# Fitting a nanobody to the strands of a fibronectin type-III domain

How does a binder grip a surface of β-strands where acidic side chains lie among small hydrophobic ones? Covering nonpolar groups is favorable, but carboxylates and backbone groups that lose their water need new partners. This is the problem posed by a fibronectin type-III domain of human neuronal cell adhesion molecule.

Target sequence: QAVNPRISNLTAAAAETYANISWEYEGPEHVNFYVEYGVAGSKEEWRKEIVNGSRSFFGLKGLMPGTAYKVRVGAVGDSGFVSSEDVFETGPA

Starting nanobody: EVQLVESGGGVVQPGGSLRLSCVASRIIVRYSAMAWYRQTPGNQRDWLATITTGGNTYYADSVKGRFTVSRDNAKNTVYLQMNSLRPEDTALYYCRDKTRGYWGQGTLVTVSS

Co-folded model of the target and the binder:
């Protein structure tokens, strides 16, 4: 069966030191999501998290206040890798 | 109630330019991270650019070098300057206040010869 997997509507609700991210997924069941994030514009390695099952949300903790972060959520579908990205800013200290 | 009103969309030839505006009411854009997204028919809404409260800007790879986000605090307005437009840029363009989570209603950009 041909499936056009998609990750869409990636949204971040950020506070000072954490952000709840959520997305929508259309595609094959039983995928893992790969959540990668790091300070926007930084050359440091990004943190990477794996979200199992059918969950389409994840909490990012330990973030710096007043800081722009880039987040990418990806999954491996039948037609290869799909991902979505966003940049959000945490609240001030 | 908070409103974000996009304008500046229209029909343009490939290689052309447009400037979109997002005028805000009941919020002050200076205190929010603001962003632009686009959605094609049948597709999901994709992030394009963010301008932070401090004025730093970040872009998706697909538009980097062609699009520029900016802000005029005196007019409470965020802009998206779009240059070197291509047919694949045809979409409904949305402004968002990312700090408070509000969306605009969208403005349509059509790139066709």
């Amino acid at each position: 069966q041909a499936v056009n997997p998609r990750i869409s509507n990636l949204t971040a609700a950020a506070a000072e030191t954490y952000a709840n991210i959520s997305w929508e997924y259309e595609g094959p069941e039983h995928v893992n999501f790969y959540v990668e994030y790091g300070v926007a514009g930084s050359k440091e390695e990004w943190r990477k998290e794996i979200v199992n099952g059918s969950r389409s949300f994840f909490g990012l903790k330990g973030l710096m206040p007043g800081t722009a972060y880039k987040v990418r959520v990806g999954a491996v579908g039948d037609s290869g890798f799909v991902s979505s990205e966003d940049v959000f800013e945490t609240g001030p200290a | 109630e908070v409103q974000l009103v996009e304008s500046g969309g229209g029909v343009v030839q490939p290689g052309g330019s447009l400037r979109l505006s997002c005028v805000a009411s009941r919020i002050i854009v200076r205190y929010s991270a603001m962003a632009w997204y686009r959605q094609t028919p049948g597709n999901q809404r994709d992030w394009l650019a963010t301008i932070t409260t401090g004025g730093n800007t970040y872009y998706a790879d697909s538009v980097k070098g062609r699009f520029t986000v900016s802000r005029d605090n005196a007019k409470n307005t965020v802009y998206l300057q779009m240059n070197s437009l291509r047919p694949e840029d045809t979409a409904l363009y949305y402004c968002r206040d990312k700090t408070r989570g509000y969306w605009g209603q969208g403005t349509l950009v059509t790139v066709s010869s």

All structures and binding effects here come from computed models of the complex, not from measurement. Residues are numbered sequentially along each chain, without an antibody numbering scheme. Each variant is made from, and compared with, the best design so far, called the incumbent.

## CDR2 and CDR3 along the Asp86–Glu89 strand

The CDR2 pair T50S and Y58Q is predicted to be strongly deleterious. In the starting nanobody, Thr50 touches target Val87 and hydrogen-bonds to its backbone, while Tyr58 covers target Ala40, Ala68 and Val87. The variant cannot be placed reliably, perhaps because both mutations remove nonpolar surface.

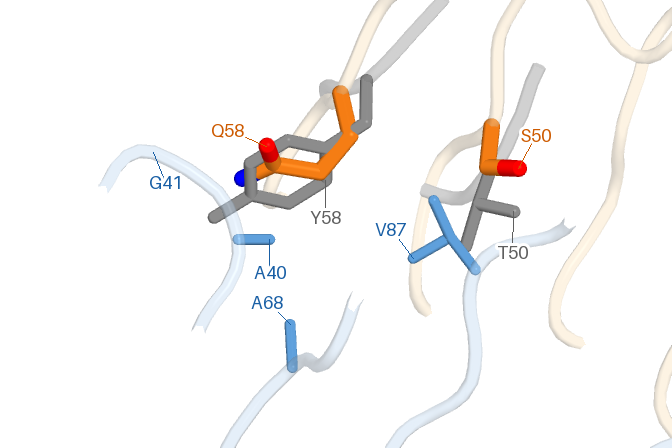
Y58Q and T50S beside target Ala40, Gly41, Ala68 and Val87, with old side chains gray, new ones orange and target residues blue. Only one of the repeated predictions is pictured each time, with dashes for its possible hydrogen bonds; some don't hold up in repeat predictions, and the text doesn't count them.

K98A, in CDR3, is predicted to be neutral, and the incumbent stays. Lys98 forms a salt bridge with target Asp86 and rests against Phe88, whereas alanine only grazes target Ala12. The bridge apparently adds little, possibly because desolvating the charges offsets their attraction.

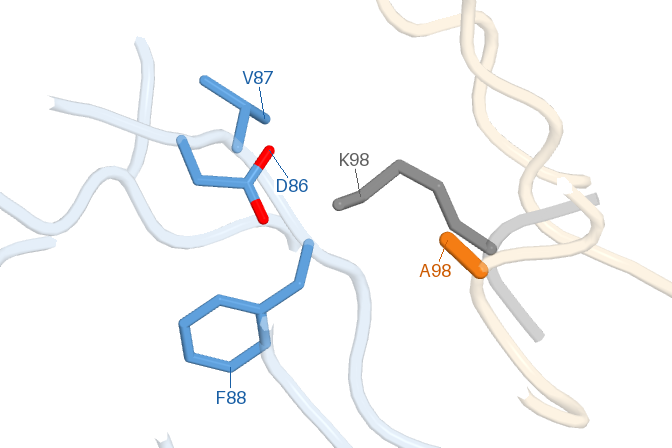
K98A with target Asp86, Val87 and Phe88.

With T53Y and Y58W, the nanobody is predicted to bind far worse. Its Thr53 holds target Glu89 through both backbone and side-chain hydrogen bonds. Larger rings could disrupt this arrangement or crowd the Val87 patch, but no dependable model of the complex emerges to tell which.

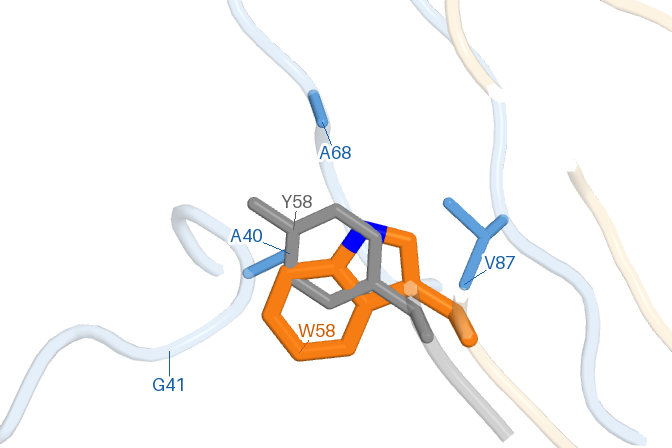
Y58W with target Ala40, Gly41, Ala68 and Val87.

## CDR3 and the neighboring loops

The CDR3 mutation R100Y is predicted to boost binding, and this variant becomes the incumbent. Neither side chain touches the target consistently, and framework Gln44 loses its contact with target Ser8, so the contacts do not explain the gain.

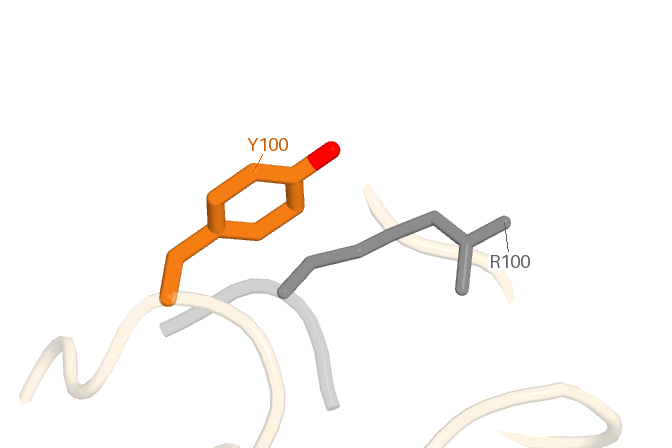
R100Y, with no target residue close enough to be drawn.

Combining N56A in CDR2 with K98A and Y100S is predicted to diminish binding sharply. The bridge to target Asp86 disappears and the nanobody shifts: framework Arg45 engages target Asn9, while Gln44 loses hydrogen bonds to the target backbone at Ile7 and Ser83. Since K98A alone is neutral in the starting design, losing Tyr100 is a plausible cause, though not an isolated one.

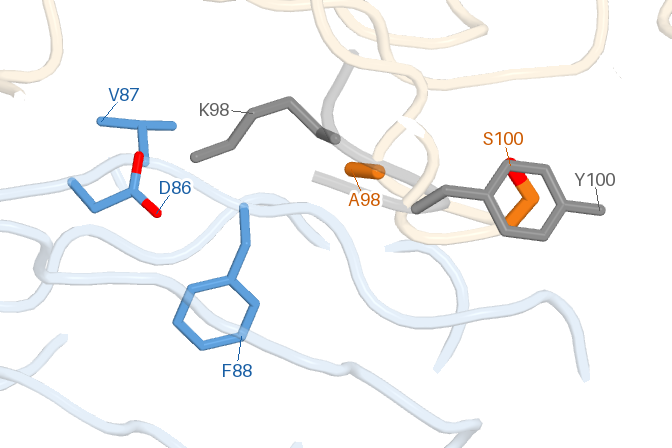
K98A and Y100S with target Asp86, Val87 and Phe88.

A variant carrying I28D in CDR1, K98I and Y100S is predicted to bind far worse. Ile98 lies against target Phe88 but cannot pair with Asp86, and the nanobody again shifts and loses the same Gln44 bonds. Binder position 28 makes no lasting contact. The shared Y100S adds to the suspicion that tyrosine matters.

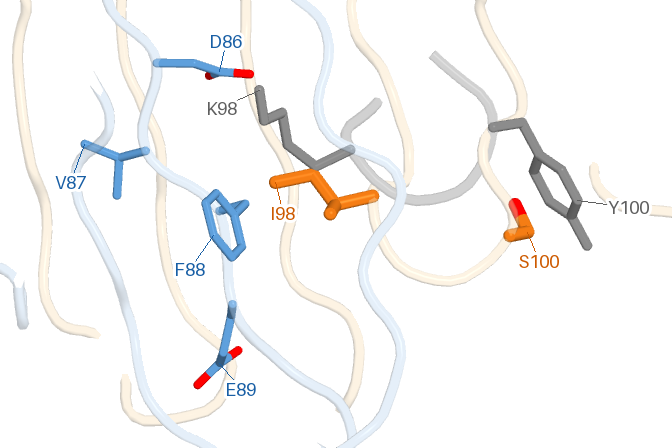
K98I and Y100S with target Asp86, Val87, Phe88 and Glu89.

Together, the CDR1 mutations I28D, S32R and A33I are predicted to be strongly deleterious, leaving the binding orientation uncertain. Of the original residues, only Ala33 reaches the target, brushing Glu89. A branched isoleucine may not fit there.

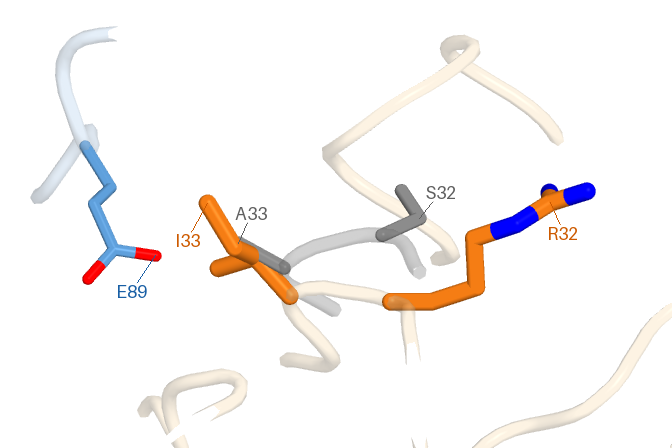
A33I and S32R with target Glu89.

## CDR1 and CDR2 around target Val87 and Glu89

S32R with Y58F is predicted to be beneficial, and both mutations are carried forward. Phe58 covers target Ala40, Ala68 and Val87 just as tyrosine does, while Arg32 finds no stable partner. Dropping a hydroxyl may suit this nonpolar patch, but the contacts cannot assign the gain to either mutation.

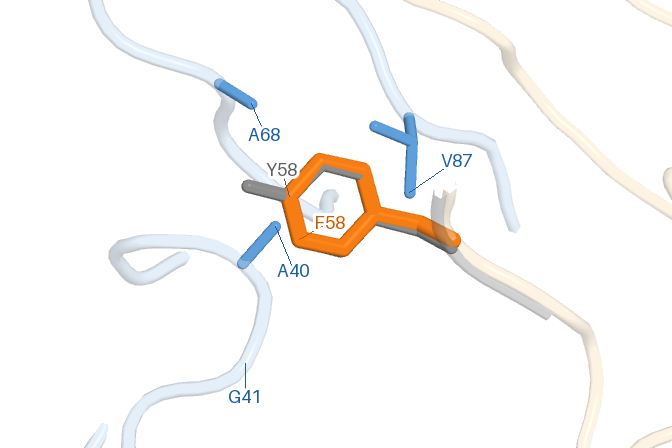
Y58F with target Ala40, Gly41, Ala68 and Val87.

F58V alone is predicted to diminish binding greatly. Valine no longer reaches target Ala68, binder Thr50 loses its hydrogen bond to Val87, and Thr53 no longer nestles against Glu89. New contacts with target Lys70, including a salt bridge from binder Asp61, do not compensate. The ring probably helps seat the rest of CDR2.

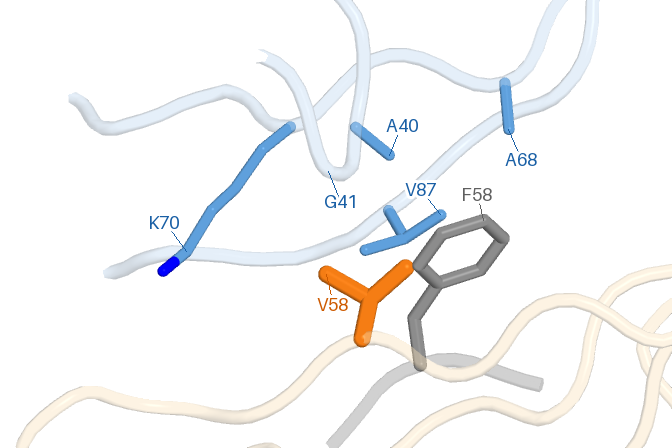
F58V with target Ala40, Gly41, Ala68, Lys70 and Val87.

The combination of T53D, F58Y and the CDR3 mutation R96V is predicted to bind far worse, with no well-defined complex. Aspartate would put a negative charge beside target Glu89, and valine would probably forfeit Arg96's light contacts with target Leu10, Thr11 and Asp86. Tyr58, present in earlier incumbents, is a less likely cause.

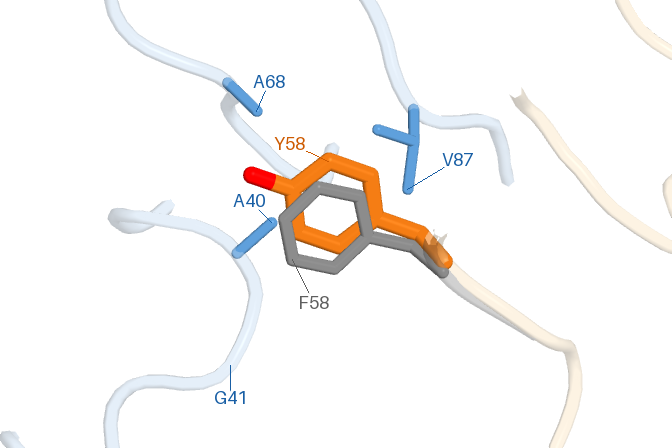
F58Y, with the variant laid onto the earlier design's pose, beside target Ala40, Gly41, Ala68 and Val87.

On its own, A33F is predicted to be strongly deleterious. Replacing the methyl group next to target Glu89 with a bulky aromatic side chain is enough to prevent a reliable placement, which suggests that space here is tight.

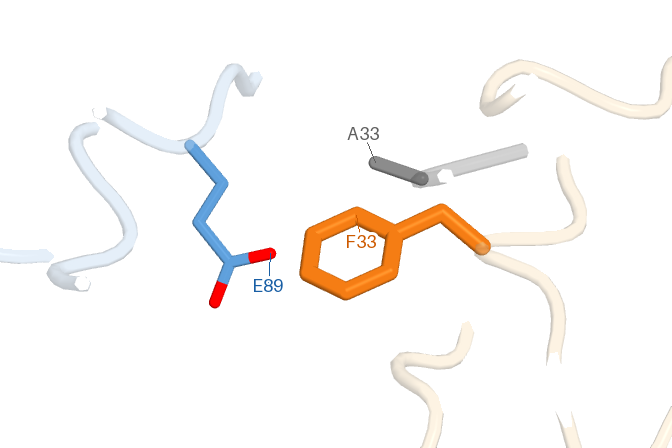
A33F with target Glu89.

## The loops facing target Ala14, Val87 and Glu89

With I28D, F58Y and K98A, the nanobody is predicted to bind better, and all three enter the incumbent. It shifts, exchanging Lys98's salt bridge for a hydrogen bond between the backbones of Ala98 and target Glu89. Binder Ala33, Tyr37 and Gln44 settle against target Glu89, Thr11 and Arg6, respectively, while Tyr58 leaves Ala68 and Thr52 leaves Glu89. Asp28 has no consistent contact. Removing lysine may permit this new seating, although K98A alone brings no gain in the starting design.

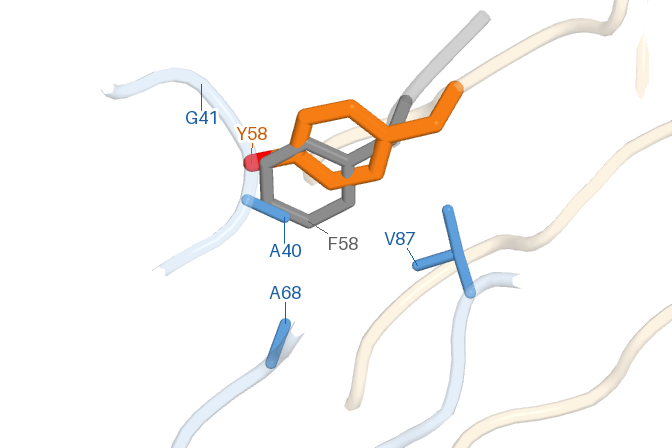
F58Y with target Ala40, Gly41, Ala68 and Val87.

Restoring the original CDR3 through A98K and Y100R is predicted to diminish binding. Lys98 regains target Asp86 and Phe88, but the nanobody shifts, giving up the backbone bond at position 98 and the new Ala33, Tyr37 and Gln44 contacts. Arg100 also lacks tyrosine's glancing contacts with target Ala13, Ala14, Gly91 and Pro92. The salt bridge seems worth less than what is lost.

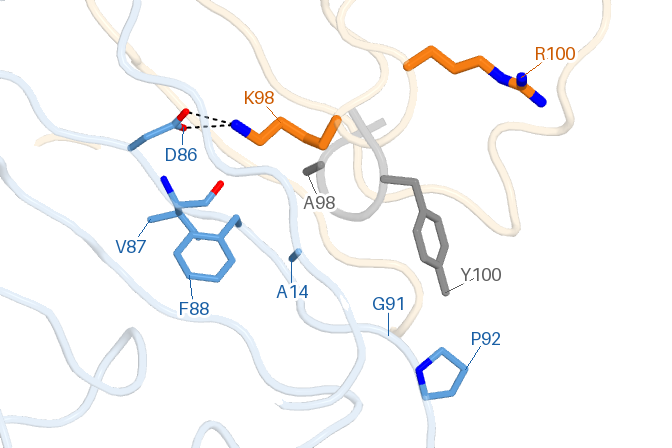
A98K and Y100R with target Ala14, Asp86, Val87, Phe88, Gly91 and Pro92.

The Y58I variant is predicted to bind far worse. Isoleucine keeps target Val87 but misses Ala40. Farther away, binder Tyr37 and Arg96 lose target Thr11, and Thr99 loses its backbone bond to target Ala14. As with valine, hydrophobicity seems insufficient without the ring's reach and flat shape.

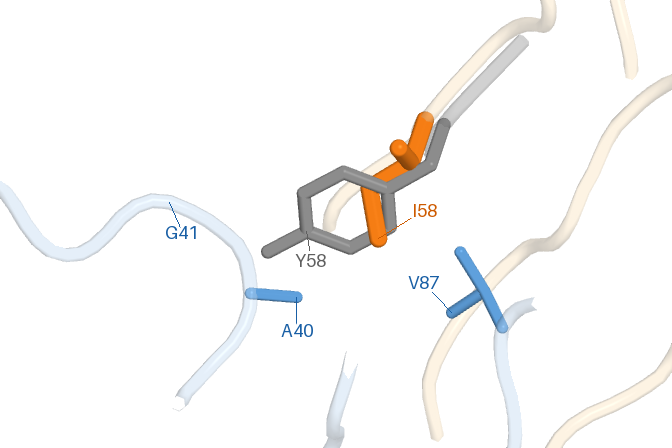
Y58I with target Ala40, Gly41 and Val87.

T99V, in CDR3, is predicted to be strongly deleterious. Thr99 pairs its backbone with that of target Ala14, hydrogen-bonds to the Glu89 backbone, and fits against Glu89 and Thr90. Valine has nearly the same shape but no hydroxyl, and merely skims Ala14. The Ala98 bond to Glu89 and the Tyr37 contact with Thr11 also vanish, suggesting that this hydroxyl anchors the loop.

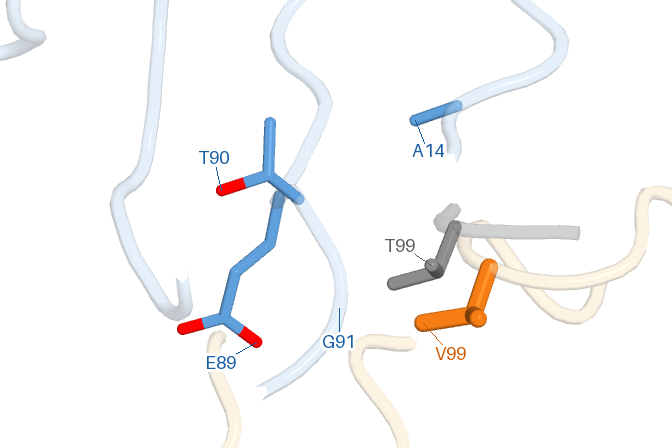
T99V with target Ala14, Glu89, Thr90 and Gly91.

Y100N is predicted to diminish binding. Of tyrosine's light contacts, asparagine keeps only target Ala13, and neighboring Thr99 loses target Thr90. A broad ring may help steady CDR3 even without tight packing.

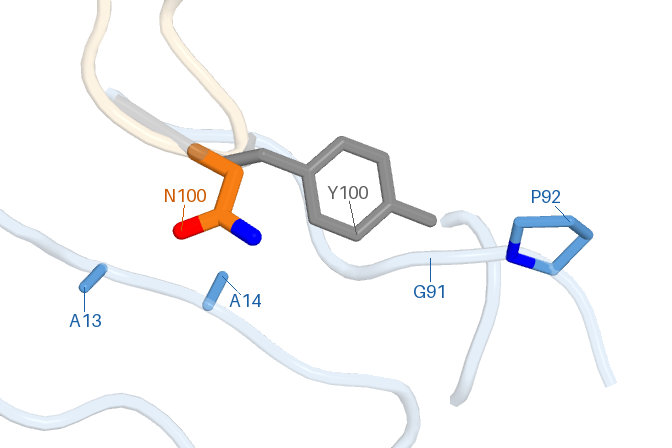
Y100N with target Ala13, Ala14, Gly91 and Pro92.

A variant with A33I, N56D and A98K is predicted to bind far worse and cannot be positioned with confidence. Both replaced alanines contact target Glu89, so larger residues may obstruct that close approach. Asn56 has no regular partner, though aspartate adds negative charge to a binder facing an acidic site. These effects cannot be separated.

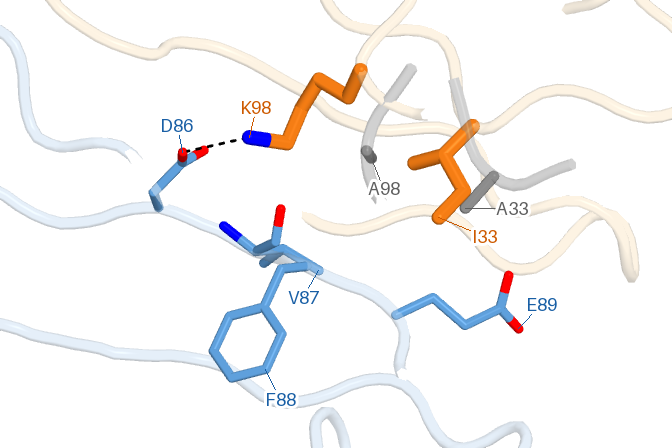
A98K and A33I with target Asp86, Val87, Phe88 and Glu89.

## The whole interface

The best design carries I28D, S32R, K98A and R100Y, with position 58 back at tyrosine. It is predicted to bind far better than the starting nanobody, and its interface is modelled with confidence.

Final nanobody: EVQLVESGGGVVQPGGSLRLSCVASRIDVRYRAMAWYRQTPGNQRDWLATITTGGNTYYADSVKGRFTVSRDNAKNTVYLQMNSLRPEDTALYYCRDATYGYWGQGTLVTVSS

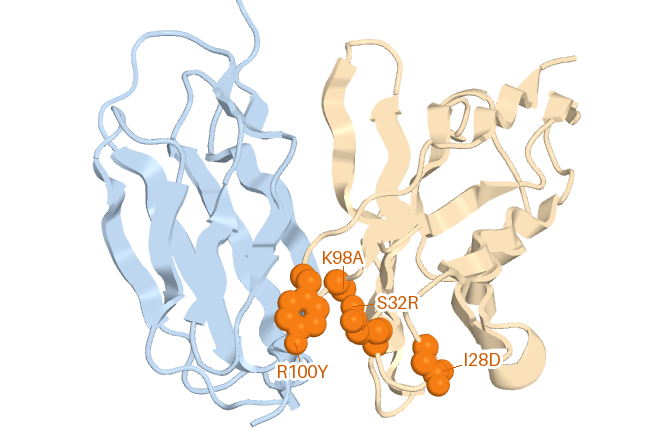
The final complex, with the target pale blue, the binder pale orange and side chains that differ from the start as orange spheres.

The predictions favor a binder that hydrogen-bonds to the target's backbone and covers its small nonpolar patches. Threonines at binder positions 50, 53 and 99 combine compact packing with bonds to target Val87 or Glu89, although only at 99 is the hydroxyl tested alone. Arg96 bonds to the target backbone at Ala12. The framework, never mutated here, also takes part: Tyr37 and Trp47 meet the Asp86 strand, Gln44 and Arg45 the stretch from Arg6 to Asn9, and Trp103 touches Thr11.

The models prefer phenylalanine or tyrosine at binder position 58, alanine at 33 and tyrosine at 100. Alanine suits position 98 in the final setting, where the salt bridge appears dispensable. Asp28 and Arg32 have no demonstrated role of their own. The predictions argue against branched aliphatic residues at 58, bulk at 33, loss of the hydroxyl at 99, small polar residues at 100 and, more tentatively, a large or acidic residue at 53.